Researcher: The target is a flavin reductase from Hyphomicrobiales.

Target sequence: MSRIAATVHVVTTDGPAGRHGATATSVVSLTDQPPTLVVCLNLSSRSHRIASQNGIVAVNALSADQEDIARAFSRSSGGAGDDRFAHGEWAPLITGAPTLAHALAVFDGRIVSEIVVGTHAAMVVQLEAVRFAKGPTDGLSYHRRRYRPYSGAAG

Starting binder: SPDAAFTSRLKAGNLRVTIALDKDGDVLFIELAPGKNKKMFSVIAKLLGESINKVSSPEDARRLMQEVRRIIKEFDPEAKIEIEEEVKN

Structure prediction before any mutation:
């Protein structure tokens, strides 16, 4: 795991269980008909519990200049008083999940199934909207516990 | 967006496409919210993702929006398509 460079995302949700989000690197495109992603979250995390109860998520692919957002959403924070959303500008698209302005890409969708493997849930997310931005150009990656810019197209 | 100097918005039923540019003609964002046709959504999303780095002027945005219009018409020749522009300077 630590030897694999991974693109950095913030997975966000809102709904009956409340607004929440967490930094994630386990996002994979599954199919494009219909457009679908897989998002893996730890079963014991607040992020998984809240997202599963809300049934919606946005996947926000971070640009290289958004490392502070990645760090804010990766902290082990214990409370409803955690205002990690103070970092960045957030607004809903279609599902109601918070979406990040100036993110390299935003994928807004609904959880249509989950597969539990060991300590994690693989959430299958069918997309309802996408947004692309041409911000500072580079994407953000995470490798060997370090954030790094990478050159690449969103998407 | 408060930073947008040019915005083009396409509406076809529930489908929405927005292209927003800053004062220098650079893309602030391109946004797609789908209608009911998931295959069309996929085709348009691919076009928009591939095209974002080629848009540097209102004229480029208009050309891209015409490509979107063409794709919609291919999937539904009777689609009613509205395109509106807003210029702020």
């Amino acid at each position: 795991m630590s030897r694999i460079a991974a693109t950095v995302h913030v997975v966000t949700t809102d709904g009956p269980a409340g607004r929440h989000g967490a930094t994630a690197t386990s996002v994979v495109s599954l199919t494009d008909q219909p457009p679908t992603l897989v998002v893996c979250l730890n079963l014991s995390s607040r992020s998984h519990r809240i997202a599963s109860q809300n049934g919606i998520v946005a996947v926000n692919a971070l640009s290289a200049d958004q490392e502070d957002i990645a760090r804010a959403f990766s902290r082990s924070s214990g409370g409803a008083g955690d205002d990690r959303f103070a970092h960045g500008e957030w607004a809903p698209l279609i599902t109601g999940a918070p979406t990040l302005a100036h993110a390299l890409a935003v994928f807004d969708g609904r959880i249509v199934s989950e597969i539990v493997v060991g300590t994690h849930a693989a959430m299958v997310v069918q997309l309802e909207a996408v947004r692309f931005a041409k911000g500072p150009t580079d994407g953000l990656s995470y490798h060997r516990r370090r954030y790094r810019p990478y050159s690449g197209a969103a998407g | 967006s408060p930073d947008a100097a040019f915005t083009s918005r396409l509406k076809a039923g529930n489908l929405r496409v927005t292209i927003a540019l800053d004062k220098d003609g650079d893309v602030l964002f391109i946004e797609l919210a789908p209608g009911k046709n998931k295959k069309m959504f996929s085709v348009i999303a691919k076009l928009l993702g591939e095209s974002i780095n080629k848009v540097s002027s209102p004229e480029d945005a208009r050309r891209l929006m015409q490509e979107v219009r063409r794709i919609i018409k291919e999937f539904d020749p009777e689609a009613k398509i509205e395109i509106e522009e807003e210029v702020k300077n």

All structures and binding effects discussed here are computed, not measured.

The first mutant combines E31W, K38L and I52V. What do the original residues touch, and how does it fare?

Modeller: Binder E31 touches target L93 and forms a salt bridge with R131, K38 pairs with target E128, and I52 rests against target F132, A133 and K134. The calculation disfavors the mutant, so the start remains the working design. W31 reaches target L93, I94 and A129, L38 meets target P35, and V52 loses K134. Binder D26 gains a salt bridge with K134, but that may not repay the charge pairs lost.

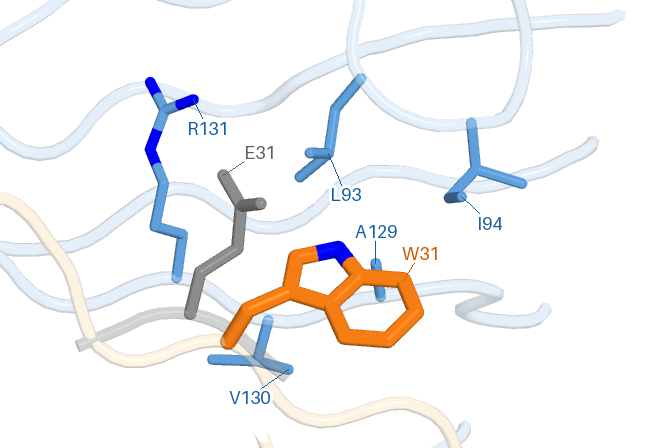
E31W beside target L93, I94, A129 and R131, with the old side chain gray, the new one orange and target residues blue. Throughout, dashed lines are the polar contacts of just the one model drawn; the text follows the consensus of the predictions, so the two can differ.

Researcher: What about I30V, F41V and S42N?

Modeller: Binder I30 shares a backbone hydrogen bond with target F132. F41 sits among target P35, L127, A129 and V130, while S42 touches P35 and bonds to the backbone of target D32. This mutant is strongly disfavored, with no reliable placement on the target. Shrinking F41 may leave a hydrophobic patch uncovered, though the swaps cannot be separated.

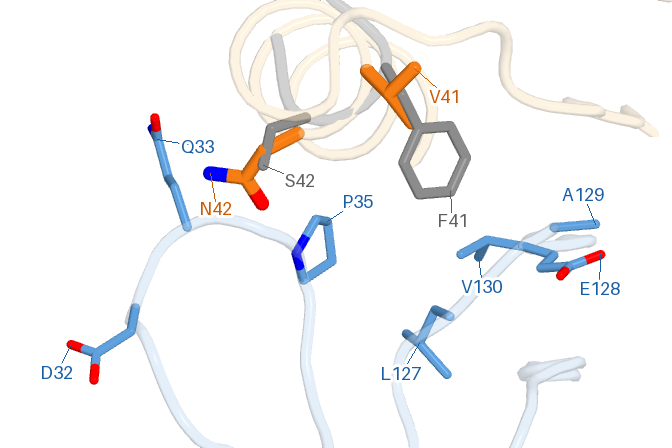
S42N and F41V with target D32, P35, L127, A129 and V130.

Researcher: And A33K, S42G and I52V?

Modeller: Binder A33 touches target I94, S42 bonds to target D32, and I52 covers target F132 through K134. The calculation strongly favors this combination, which becomes the working design. K33 and V52 keep their predecessors' partners, G42 only grazes target D32 and P35, and binder D26 gains a salt bridge with K134. Smaller side chains may let the helix settle more comfortably, but no single swap can take the credit.

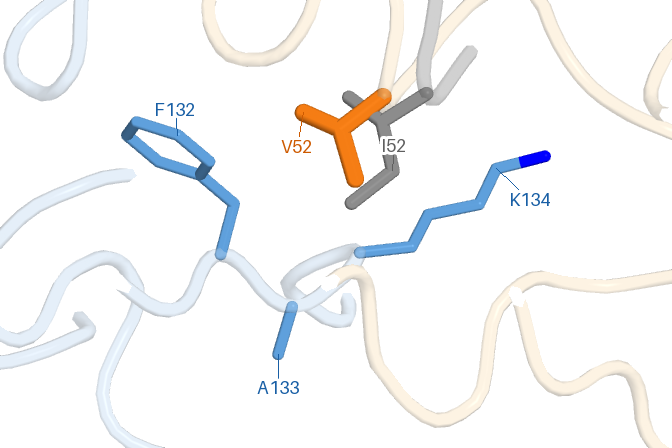
I52V against target F132, A133 and K134.

Researcher: How do D26E, K38L and V55Q compare with that?

Modeller: Binder D26 pairs with target K134, which V55 just brushes, and K38 now lies against target P34. The mutant is disfavored. All the replacements keep essentially the same contacts, so these do not explain the loss.

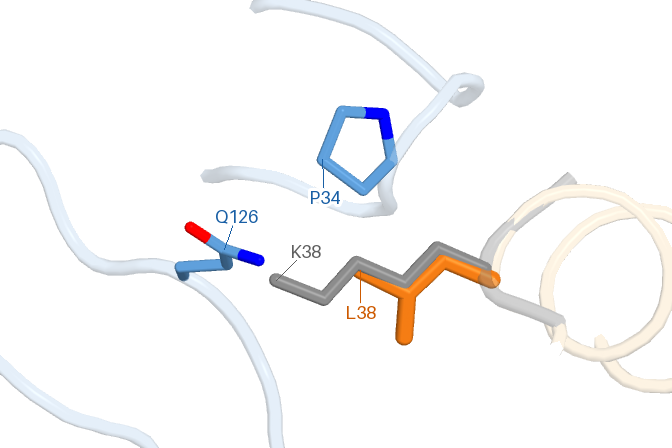
K38L near target P34 and Q126.

Researcher: What happens with L28K, K38E and L48K?

Modeller: Binder L28 skims target A133, K38 touches target P34, and L48 leans on target F132. These swaps are heavily disfavored, and no dependable complex emerges. One plausible cost is putting a charged lysine where leucine covers an aromatic ring.

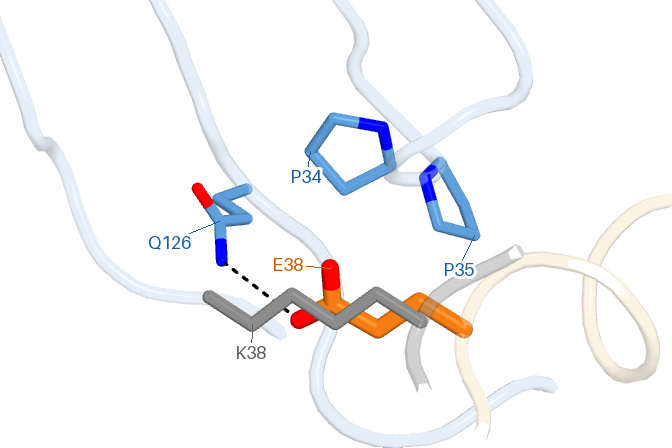
K38E near target P34, P35 and Q126.

Researcher: Suppose K38Q comes with V52I, restoring the isoleucine.

Modeller: Binder K38 contacts target P34, and V52 spans target F132 through K134. The calculation disfavors the pair. I52 keeps those partners, whereas Q38 makes only glancing contact with target Q33, P35 and Q126. Either looser packing at 38 or extra bulk at 52 could be responsible.

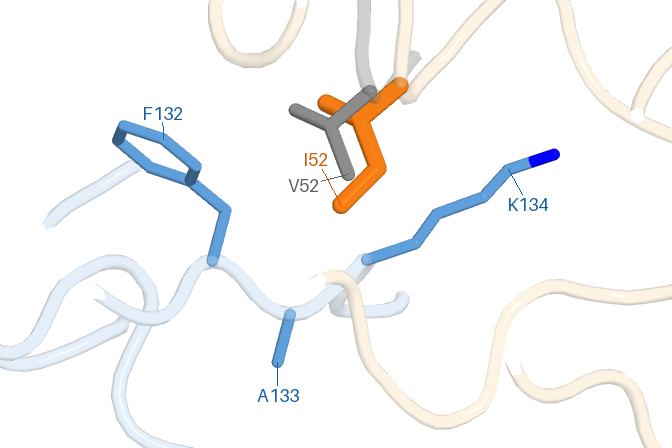
V52I beside target F132, A133 and K134.

Researcher: What do F41S and L48Y do?

Modeller: Binder F41 fills the patch around target P35, L127, A129 and V130, and L48 meets target F132. This mutant is disfavored by a wide margin. S41 touches only target D32, while Y48 keeps F132 and adds target I4. Binder E31, L32 and K39 also lose packing against target L93, V130 and Q33, respectively. Removing the phenyl ring may loosen the whole interface.

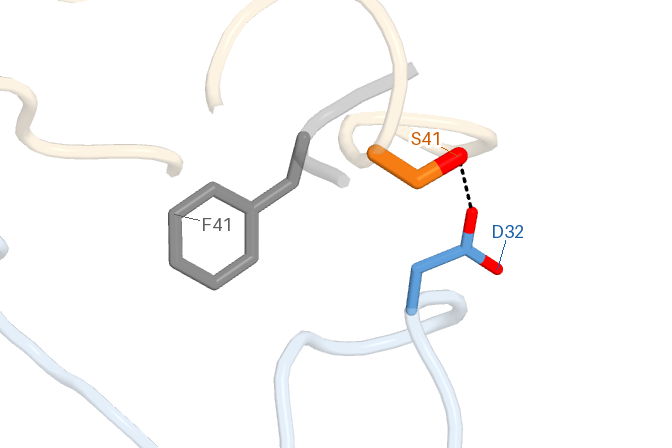
F41S near target D32, with the old binder laid onto the new pose.

Researcher: How about I30L, L32R and F41Y?

Modeller: Binder I30 and L32 make backbone hydrogen bonds with target F132 and V130, joining strand to strand. L32 also nestles against V130, as does F41 in its patch. The calculation strongly disfavors the mutant and cannot place it with confidence. Arginine's charge and tyrosine's hydroxyl may both be hard to accommodate on this nonpolar surface.

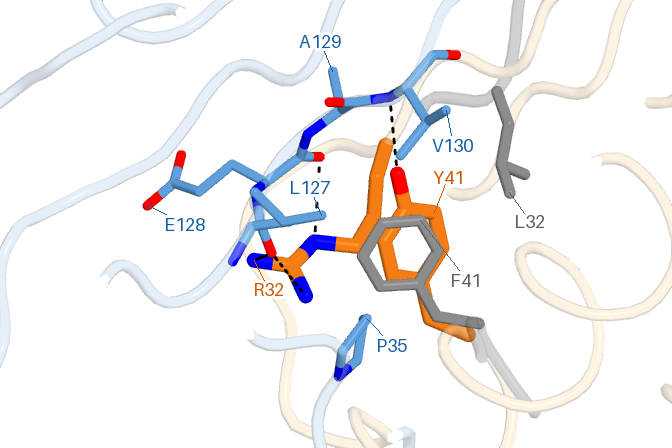
F41Y and L32R with target P35 and L127 through V130.

Researcher: And E31R, V52M and N53E together?

Modeller: Binder E31 pairs with target R131, V52 covers target F132 through K134, and N53 grazes K134. The set is strongly disfavored, leaving the binding arrangement uncertain. Arginine at 31 would face another arginine, so repulsion is a reasonable suspect, although the longer methionine could also crowd its site.

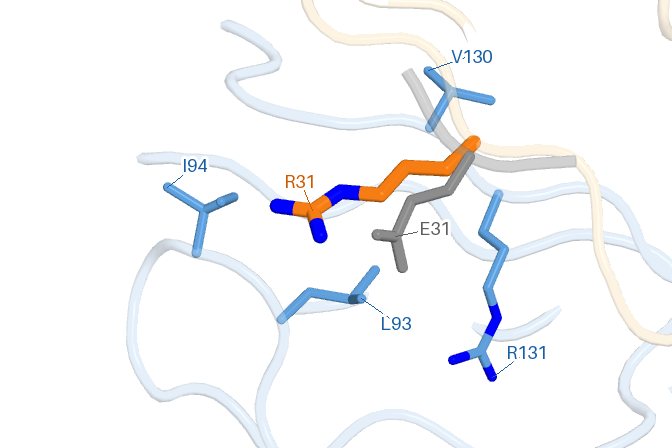
E31R near target L93, I94, V130 and R131.

Researcher: What does N53W do alone?

Modeller: Binder N53 has only a light contact with target K134. The swap is disfavored. Tryptophan reaches target A153, near the end of the chain, but an added contact need not improve predicted binding. The contacts give no clear reason for the decline.

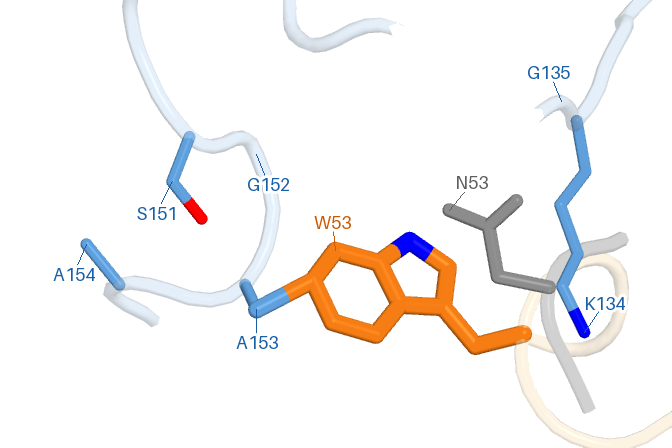
N53W with target K134, G135 and S151 through A154.

Researcher: And F41H alone?

Modeller: Binder F41 lies against target P35, L127, A129 and V130. Histidine is strongly disfavored, and the binder has no convincing docked position. This mutant isolates position 41 and shows that an aromatic ring is not enough. The patch probably needs phenylalanine's larger, nonpolar face.

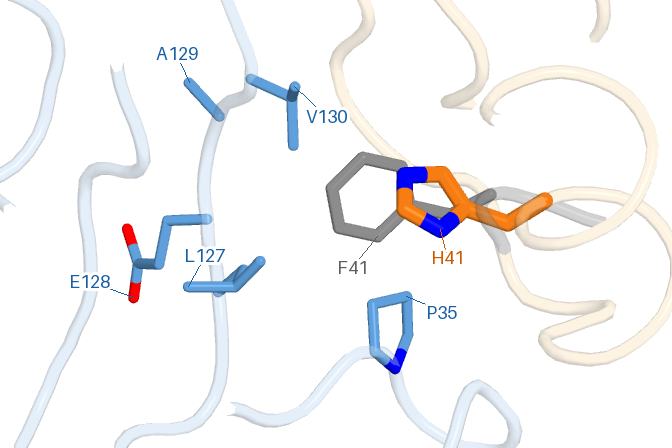
F41H among target P35, L127, A129 and V130.

Researcher: What comes of D26L with L28Q?

Modeller: Binder D26 forms the salt bridge with target K134, and L28 scarcely reaches target A133. The calculation has no real preference, so the working design stays. L26 still touches K134 without the charge pairing, and Q28 remains marginal. That suggests this loop's salt bridge is dispensable.

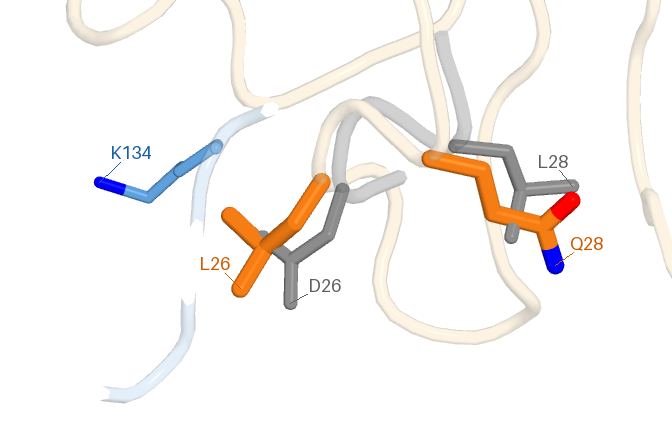
D26L and L28Q near target K134.

Researcher: How does a mutant with E31W, G42V and N53E fare?

Modeller: Binder E31 contacts target L93 and R131, G42 lies just within reach of target D32 and P35, and N53 brushes target K134. It is heavily disfavored, with no trustworthy bound structure. Tryptophan cannot keep the salt bridge, and a branched valine may crowd the space that glycine leaves open. Either could contribute.

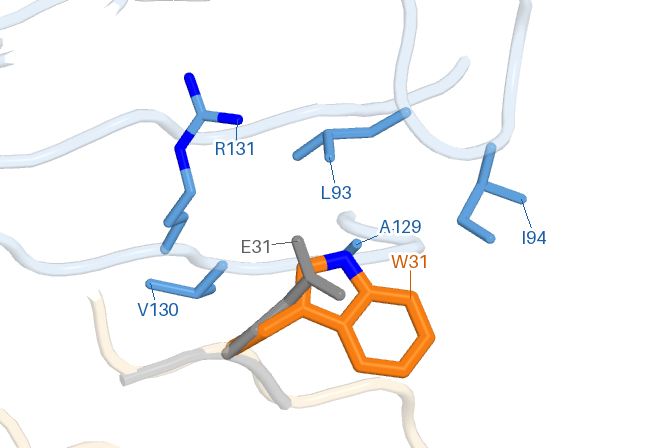
E31W alongside target L93, I94, A129 and R131.

Researcher: What about K33A and K39E?

Modeller: Binder K33 rests on target I94, while K39 touches target Q33 and makes a backbone hydrogen bond to it. This pair is favored by the calculation, and both swaps enter the working design. A33 still meets I94, E39 only skims Q33, and binder F41 loses its contact with target V130. Those contacts do not explain the gain. Removing positive charge near target D32 and E128 might help.

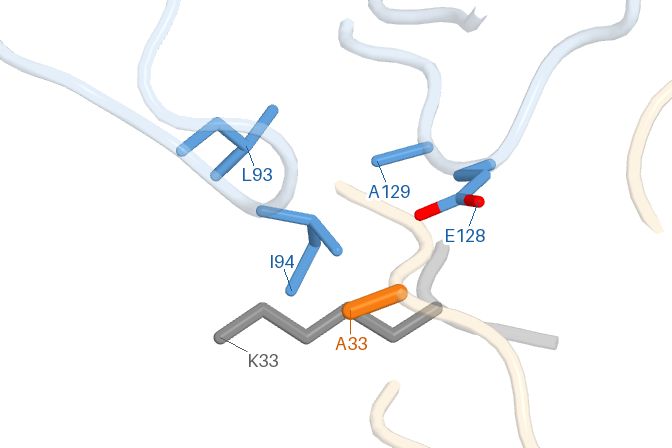
K33A with target L93, I94, E128 and A129.

Researcher: What is the effect of P34G?

Modeller: Binder P34, in the loop after the pairing strand, sits against target E128 and A129. The calculation favors glycine, and it is carried forward. G34 makes a backbone hydrogen bond with E128, while binder A33 loses contact with target I94. Proline has no backbone NH and restricts the chain's shape, so glycine probably frees the loop to extend the strand pairing.

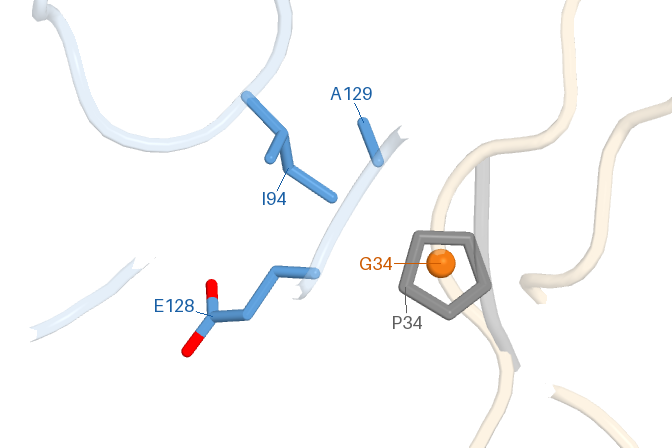
P34G beside target I94, E128 and A129.

Researcher: And F29W with E39N?

Modeller: Binder F29 lies along target R131, and E39 hardly contacts target Q33. The mutant is neither favored nor disfavored, and neither swap is kept. W29 and N39 make the same contacts as before. The larger ring seems to add nothing, and a negative charge at 39 appears unnecessary.

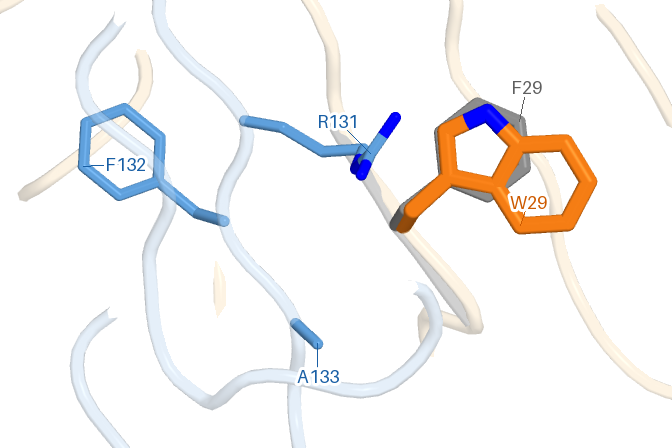
F29W near target R131, F132 and A133.

Researcher: Where do E31W, E39D and N53Y leave the design?

Modeller: Binder E31 touches target L93 and pairs with R131, while E39 and N53 graze target Q33 and K134, respectively. The calculation disfavors this set. W31 keeps both neighbors but loses the salt bridge, and D39 stays peripheral. Y53 hydrogen-bonds to target R3 and touches K134. Binder D26 and A33 gain packing, while V52 loses target A133. The added contacts may be worth less than the missing charge pair.

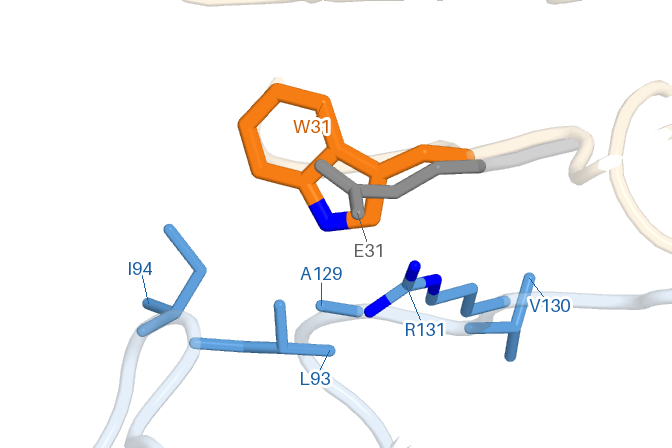
E31W with target L93, I94, V130 and R131.

Researcher: What about L28F with F41Y?

Modeller: Binder L28 lightly contacts target F132 through K134, and F41 now sits against target P35, L127, E128 and A129. The pair is strongly disfavored. F28 just brushes target H102 and A133. Y41 hydrogen-bonds to the backbone of E128 and A129, but no longer packs against L127 or A129. Its hydroxyl may pull the ring out of its seat, though L28F could share the blame.

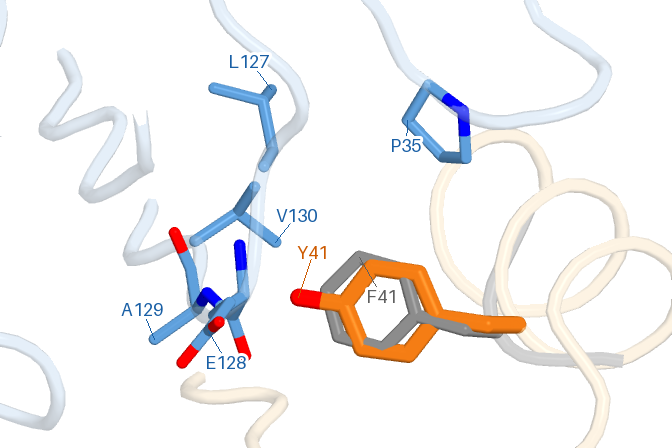
F41Y among target P35, L127, E128 and A129.

Researcher: Which design comes out best overall?

Modeller: The working design carrying P34G, K39E, S42G and I52V, with position 33 back at alanine. The calculation strongly favors it over the start, and its interface is confidently predicted.

Final binder: SPDAAFTSRLKAGNLRVTIALDKDGDVLFIELAGGKNKEMFGVIAKLLGESVNKVSSPEDARRLMQEVRRIIKEFDPEAKIEIEEEVKN

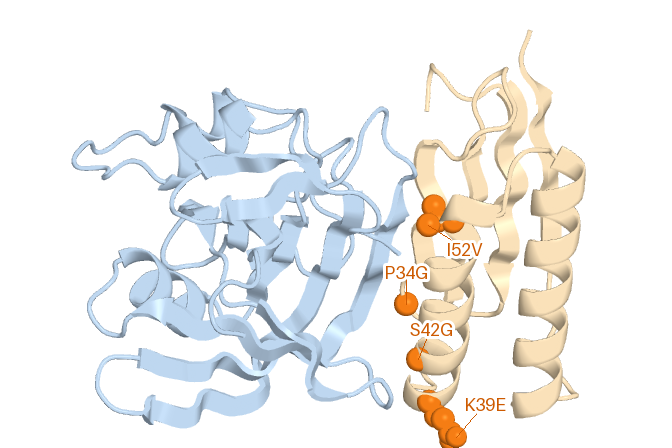
The whole final complex, with the target pale blue, the binder pale orange and side chains that differ from the start as orange spheres.

Researcher: So what does this target want from a binder?

Modeller: The predictions favor a binder strand that pairs with the target's own, with backbone hydrogen bonds from binder I30, L32 and G34 to target F132, V130 and E128. Glycine is preferred to proline at 34. Along that strand, binder F29 and E31 meet target R131, and every mutant that replaces the glutamate is disfavored, though always alongside other swaps.

On the binder's helix, the clearest preference is phenylalanine at 41, against target P35, L127 and A129. Histidine alone is strongly disfavored there, as are combinations containing valine, serine or tyrosine. Nonpolar L48 and V52 cover target F132. The favored designs have small residues at 42 and 52, and the best lacks lysine at 33 and 39, but those effects are only seen in combination.

The predictions argue against mutants that put charge at binder 32 or 48, add tryptophan at 53, or replace K38, though of these only the tryptophan is tested alone. Binder positions 26, 28 and 29 appear more tolerant. Extra hydrogen bonds or peripheral contacts are not expected to make up for disturbing the phenylalanine's patch or the salt bridge to target R131.